The starting design was a small, three-helix binder modelled against the bacterial nucleoside diphosphate kinase regulator. Its third helix lay along the target and supplied most of the interface, with help from the first.

Target sequence: MTLKTVASDEAPPIHITSADYDLVAELAIRLEAHNPKLSALILNEIDRAHIHETSDILPDIVAIGSEVTFADGINGAERTVTLVLPGQADIEKGRISVLTSVGAGLLGMRVGSTIEWPCPDGRPRTLTILRVTPSET

Starting design: MSREELEKKYQELAKKFEELRKQMYKILDNFEETSDEEVEELIKAFENLLEEAKKYKNLSLELNTLYHSAKFELLEFKEEVEEKRKNQ

Computed backbone of the complex, before any changes:
């Protein structure tokens, strides 16, 4: 199992399309004044990312528009969400904004990867990506 | 709303959500000593604040992000509470 720590320089770079890079970079910059920690986290990850054309990225990599099934490593619960832009978010329909802690952590991850997540009870929570269904475009 | 009014509203809501988030952490850390009534009071307070924030969620990127982040946090809290109740 591969554990990814978003703030670590030793973690392998994520994989994103050039289109997703452009969108996410602009959004993170606009968010900087109000949430500098999330902005810096996102910008650091995408600035060292492997950038691909959309036709070249593997389908098991999470991109904007992807449907992602992941498991909570603490309780084993599975959740399926679609990663979307902020204006499209609706958690009751399973759509999570890329500009949230969880959304940012999913971007560019591959099936089988695990990310480490702080949770309200102070214990680290791991999220393991089980399945990615790319957008139909 | 003016840019100054939006910024004041953002800071007000962000501060209120942070206070509720701290209460969520305390409940989860001390769950065995926390009554069902205390949990439900926190959920209700969080839901009321979300209804207030919802009015502003489309007025700026930061208000949108604040709202959707908080809504996901409440969902996670409810799931954590249900899991802990199963193990009591």
């Amino acid at each position: 199992m591969t554990l990814k720590t978003v703030a670590s320089d030793e973690a392998p770079p994520i994989h994103i399309t050039s289109a997703d890079y452009d969108l996410v970079a602009e959004l993170a910059i606009r968010l900087e004044a109000h949430n500098p920690k999330l902005s810096a986290l996102i910008l650091n990850e995408i600035d060292r990312a492997h950038i691909h054309e959309t036709s070249d990225i593997l389908p098991d990599i999470v991109a904007i528009g992807s449907e992602v099934t992941f498991a909570d490593g603490i309780n084993g619960a599975e959740r399926t969400v679609t990663l979307v832009l902020p204006g499209q978010a609706d958690i009751e329909k399973g759509r999570i904004s890329v500009l949230t802690s969880v959304g940012a952590g999913l971007l560019g991850m591959r099936v089988g990867s695990t990310i480490e997540w702080p949770c309200p009870d102070g214990r680290p929570r791991t999220l393991t990506i089980l399945r990615v269904t790319p957008s139909e475009t | 709303m003016s840019r100054e009014e939006l910024e004041k509203k953002y800071q007000e809501l962000a501060k209120k959500f942070e206070e509720l988030r701290k209460q969520m952490y305390k409940i989860l850390d001390n769950f065995e000593e926390t009554s069902d009534e205390e949990v439900e009071e926190l959920i209700k307070a969080f839901e009321n604040l979300l209804e207030e924030a919802k009015k502003y969620k489309n007025l700026s990127l930061e208000l949108n992000t604040l709202y959707h982040s908080a809504k996901f946090e409440l969902l996670e809290f409810k799931e954590e509470v249900e899991e802990k109740r199963k193990n009591q």

At one end, binder E7, Y10 and E62 gathered around target H34, and binder L61 sat among target L27, R30, L31, P86 and L99. Farther along, binder F72 met target R79, I91, I96 and V102, while binder E76 and E79 formed salt bridges with target R125 and R79, respectively.

All structures and outcomes here were computed, and the binding verdicts describe predicted interface quality with no experiment behind them. Each mutant was built on and compared with the reference, meaning the best design up to that point. Swaps always refer to binder residues.

The first mutant was N64K, at a third-helix asparagine that rested against target P86. It was predicted to bind worse and was not kept. The lysine version could not be placed reliably on the target, so its contacts were unknown. A long, charged side chain may have been hard to accommodate where a compact, neutral one had met the proline ring.

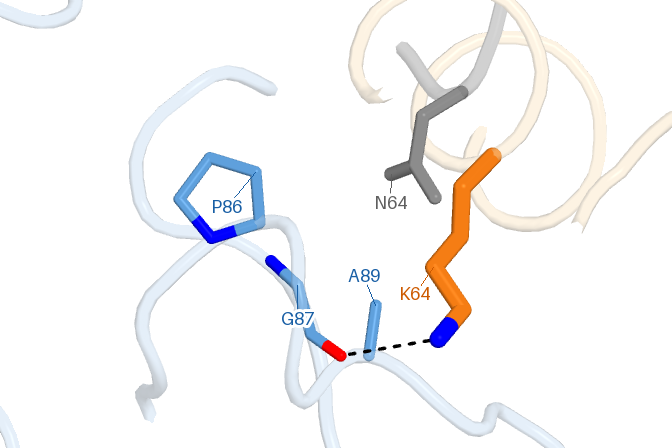
N64K near target P86, G87 and A89, with the old side chain in gray, the new one in orange and target residues in blue. Only one of the repeated predictions is pictured each time, with dashes for its possible hydrogen bonds; the text goes by what most predictions agree on, which may be fewer bonds.

E79Y replaced the glutamate that paired with target R79, toward the far end of the third helix. Predicted binding was about the same, so the reference stood. The tyrosine lay against target A77 and R79, while binder F72 lost its contact with that arginine. An aromatic ring can lie along an arginine side chain, and this may have made up for the missing salt bridge.

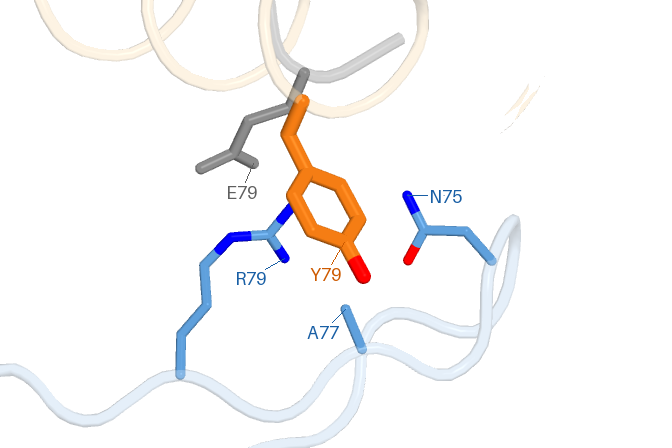
E79Y beside target N75, A77 and R79.

One turn back, binder L75 leaned on target I91, and the swap L75E put an acid in its place. This was expected neither to help nor to hurt, and the leucine stayed. The glutamate only grazed target R79 and I91. The leucine's contact was probably a minor one, or its loss was offset by having a negative charge near the arginine.

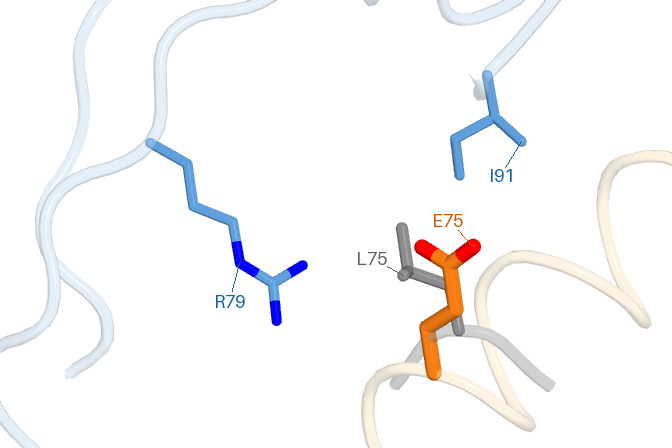
L75E with target R79 and I91.

E62Y introduced an aromatic ring near the start of the third helix, where the glutamate had lain against target H34. The mutant was expected to be a weaker binder and was set aside. No trustworthy binding arrangement emerged. With binder E7 and Y10 already at that histidine, a tyrosine may have crowded the site, although the loss of the acid could also have mattered.

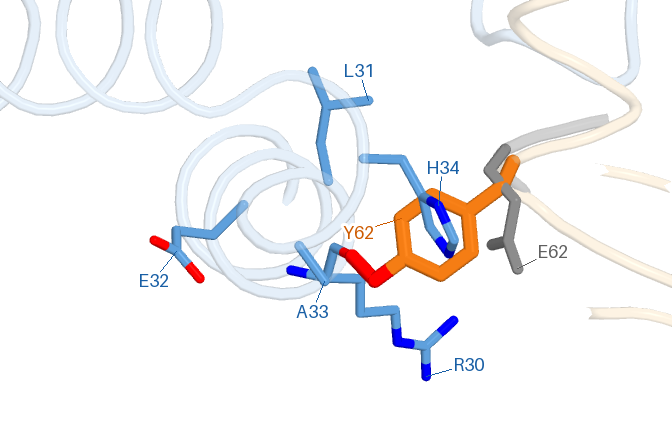
E62Y near target R30, L31, E32, A33 and H34.

E62D shortened the same H34-facing side chain by one carbon while keeping its charge. It was predicted to bind worse, and its position on the target was uncertain. Negative charge alone therefore seemed insufficient. Glutamate's reach may have been needed, and aspartate is also less comfortable in a helix. The reference kept E62.

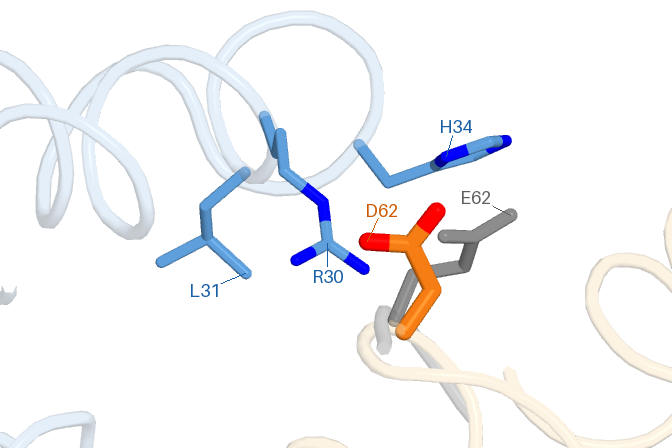
E62D near target R30, L31 and H34.

T65V altered a third-helix threonine that touched target L31. The swap was expected to help, and this mutant became the reference. The valine kept the L31 contact and also reached target L99. Valine has nearly the shape of threonine, with a methyl group in place of the hydroxyl, so it probably suited these leucines better without requiring extra room.

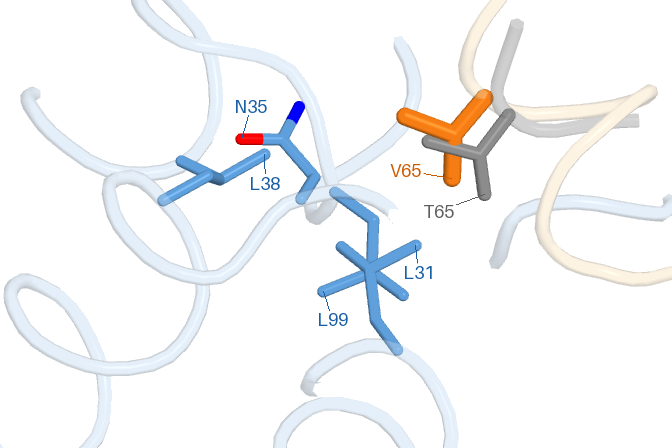
T65V among target L31, N35, L38 and L99.

Y25K/F72I exchanged two aromatic residues at once. In the new reference, Y25 on the first helix touched target D121 and R123, while F72 on the third sat against target R79, I91, I96 and V102. The pair was predicted to bind far worse and was dropped. The complex was too uncertain to read contacts from. Isoleucine may have filled the hydrophobic site poorly, and lysine may have been unwelcome near R123, but the effects could not be separated.

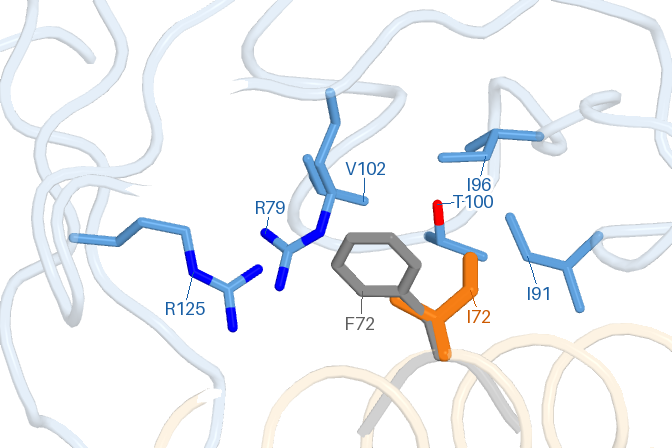
F72I overlaid on the reference pose, with target R79, I91, I96, T100, V102 and R125.

E83F lay near the end of the third helix. The glutamate there had touched target N75 in the starting design but made no consistent contact in the current reference. This mutant was expected to be a stronger binder and took over as the reference, carrying T65V with it. The phenylalanine settled against target N75. Its broad ring probably gave that loop a steadier surface to meet than the flexible acid had.

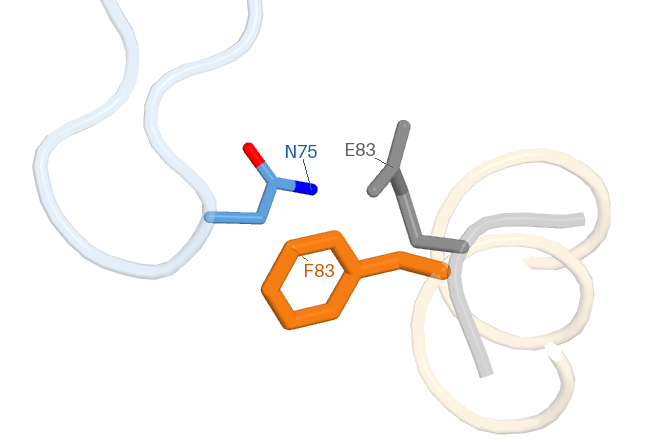
E83F beside target N75.

E62P put a proline in place of the glutamate next to target H34. It was expected to hurt badly, and the reference was unchanged. The proline still touched H34, so a lost contact did not explain the result. Proline lacks the backbone hydrogen used in helical hydrogen bonding and may have strained this stretch. Like tyrosine and aspartate, it also lacked glutamate's combination of length and charge.

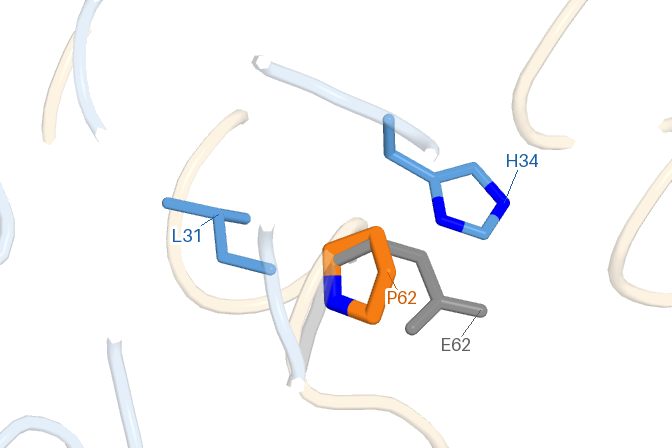
E62P with target L31 and H34.

F72Q placed a polar amide where the phenylalanine met target R79, I91, I96 and V102. The mutant was predicted to bind much worse and was discarded. The glutamine hydrogen-bonded to target T100 and still touched V102, but the other contacts were gone. Farther along, binder E79 gained a salt bridge to target R125 while coming close to the like-charged target D72, and binder F83 moved from target N75 to I74. The new hydrogen bond apparently could not repay the loss of a large hydrophobic ring, which may also have held the helix in position.

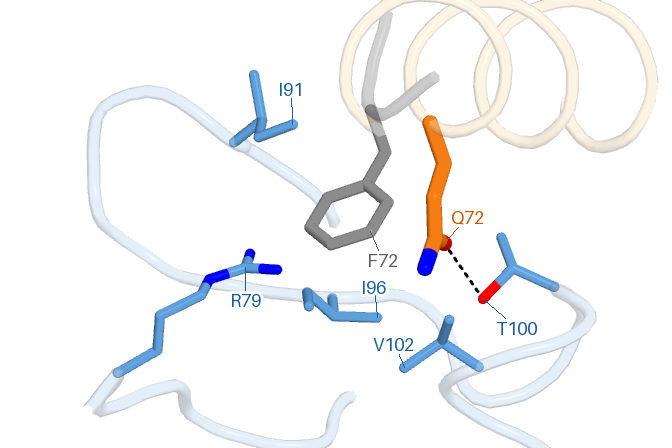
F72Q among target R79, I91, I96, T100 and V102.

E62M/E76K removed two acids from the third helix. Binder E62 had touched target H34, and binder E76 had formed a salt bridge with target R125 while lying near the negatively charged target D72. Together the swaps were expected to give a far weaker binder, and neither was retained. The prediction offered no dependable pose. Lysine might have suited D72 but would have faced repulsion from R125, and every earlier replacement of E62 had been unfavorable, so either swap or both could have been responsible.

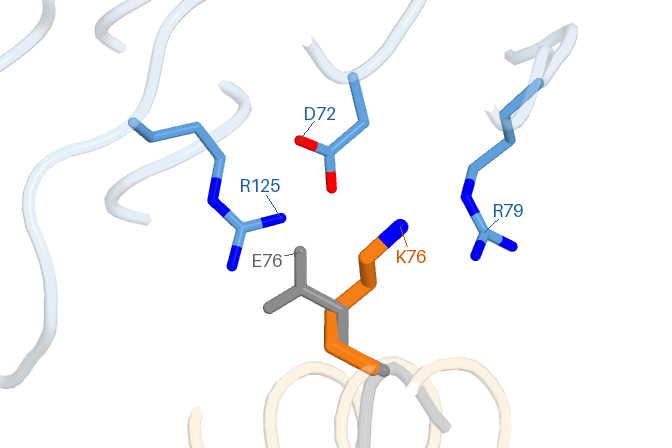
E76K overlaid on the reference pose, with target D72, R79 and R125.

K71R kept the positive charge of a third-helix lysine that touched target I91 and E92 and formed a salt bridge with the latter. It was expected to hurt, so the lysine remained. The arginine made the same contacts, salt bridge included, which left the decline unexplained. Its bulkier end may have fitted less easily against this part of the target.

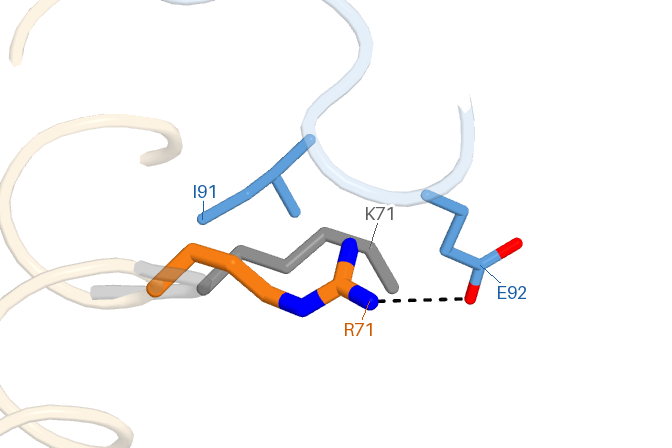
K71R beside target I91 and E92.

R21I changed a first-helix arginine that had no persistent contact with the target. The mutant was predicted to bind far worse and was not carried forward. The isoleucine only brushed target P120, and binder E76 gained a salt bridge with target R79. These small differences did not account for so large a drop. The arginine may have supported the binder's own structure or charge balance.

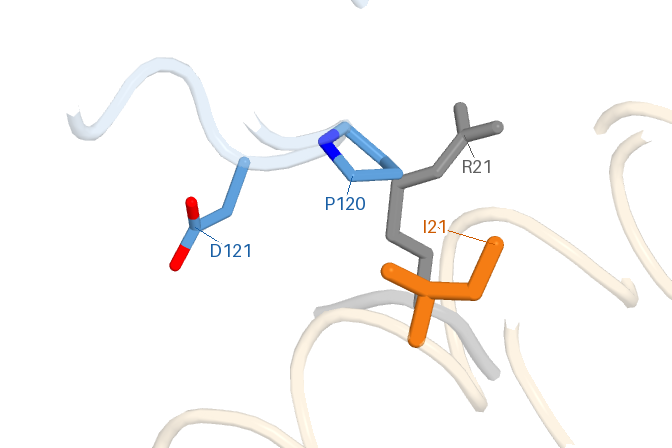
R21I near target P120 and D121.

E7L, early in the first helix, replaced a glutamate that hydrogen-bonded to target H34. This swap was expected to hurt greatly, and E7 was retained. The mutant had no well-defined placement on the target. Leucine's side chain cannot form hydrogen bonds, so the result suggested that a polar partner for the histidine helped secure this end of the interface.

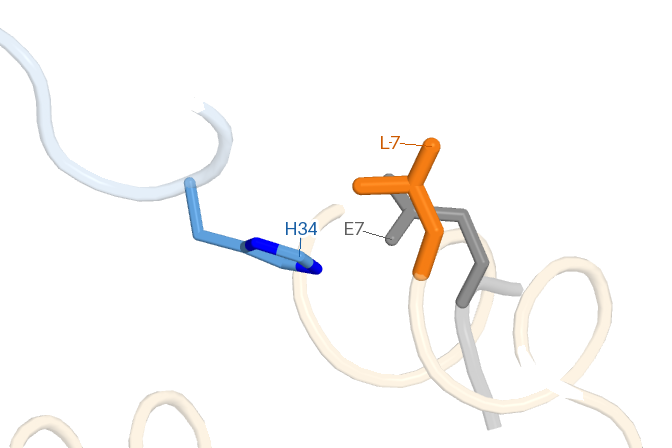
E7L near target H34.

K44E/K71A replaced two lysines. K44, on the second helix, had no regular target contact, whereas K71 touched target I91 and formed its salt bridge with target E92. The double mutant was predicted to bind better and became the reference, with T65V and E83F still in place. E44 made no consistent contact either. A71 kept the contact with I91 and gave up E92, and binder E80 gained a hydrogen bond to target N75.

The salt bridge to E92 thus appeared dispensable. A small, helix-favoring alanine may have fitted more easily against I91, which would agree with the poorer result for arginine. However, K44E could have contributed through overall charge or helix stability, and neither swap was tested alone.

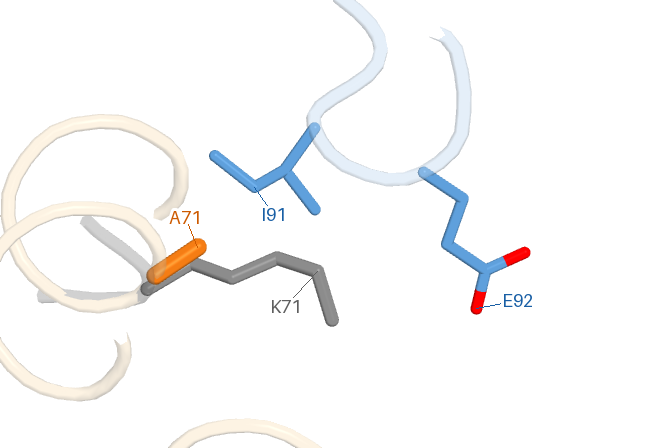
K71A beside target I91 and E92.

K26E/F72Q combined a charge reversal at a first-helix lysine, which had no lasting target contact, with replacement of the phenylalanine that now rested on target I91, I96 and V102. It was expected to be a weaker binder and was passed over. E26 found no steady partner, and Q72 made only glancing contact with target R79, I91, I96 and V102. Binder R21 and E73 lost the contacts with target P120 that they had in this reference, and the hydrogen bond from binder E80 to target N75 disappeared. Losing the ring was the likelier cause, given the earlier result for F72Q alone. The drop was smaller this time, but the reference had also changed, so K26E could not be credited with softening it.

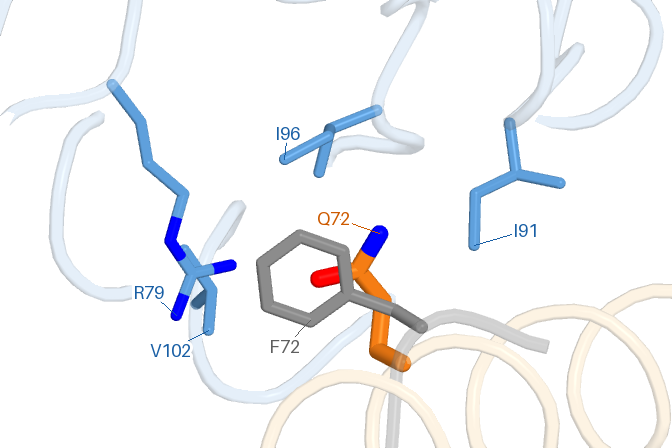
F72Q with target R79, I91, I96 and V102.

E80R reversed the charge of the third-helix glutamate that hydrogen-bonded to target N75. The mutant was predicted to bind about as well as the reference and was not adopted. The arginine lay against target I74 instead. One modest contact had probably been traded for another, suggesting some tolerance at this edge of the interface.

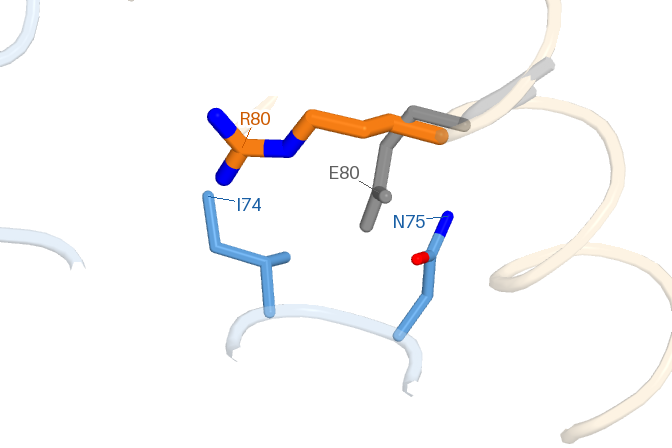
E80R near target I74 and N75.

The best design overall was K44E/T65V/K71A/E83F. It was predicted to bind far better than the starting design, and its interface was modelled with confidence.

Final design: MSREELEKKYQELAKKFEELRKQMYKILDNFEETSDEEVEELIEAFENLLEEAKKYKNLSLELNVLYHSAAFELLEFKEEVEFKRKNQ

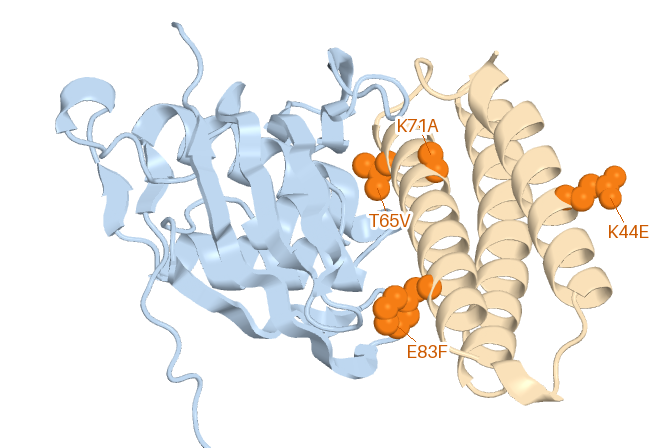
The whole final complex, with the target in pale blue, the binder in pale orange and the side chains that differ from the start as orange spheres.

Taken together, the predictions favored a hydrophobic face along the binder's third helix, with polar partners around it. That face included valine at 65 against target L31 and L99, a large aromatic ring at 72 against target I91, I96 and V102, and phenylalanine at 83 against target N75. Binder L61 also sat in the leucine-rich patch, though it was never varied. At target H34, the predictions favored glutamate at both binder 7 and 62, alongside the untested Y10. They also favored keeping the compact N64 by target P86 and keeping R21, for reasons the contacts left unclear.

Alanine at binder 71 was favored in combination with K44E. Binder Y25, near target D121, and E76, paired with target R125, seemed prudent to retain, although each was changed only alongside another residue. Binder positions 75, 79 and 80 each tolerated the one alternative tried. The predictions argued against glutamine at 72, leucine at 7, isoleucine at 21, lysine at 64, arginine at 71 and every replacement tried at 62, where proline was the most damaging single swap.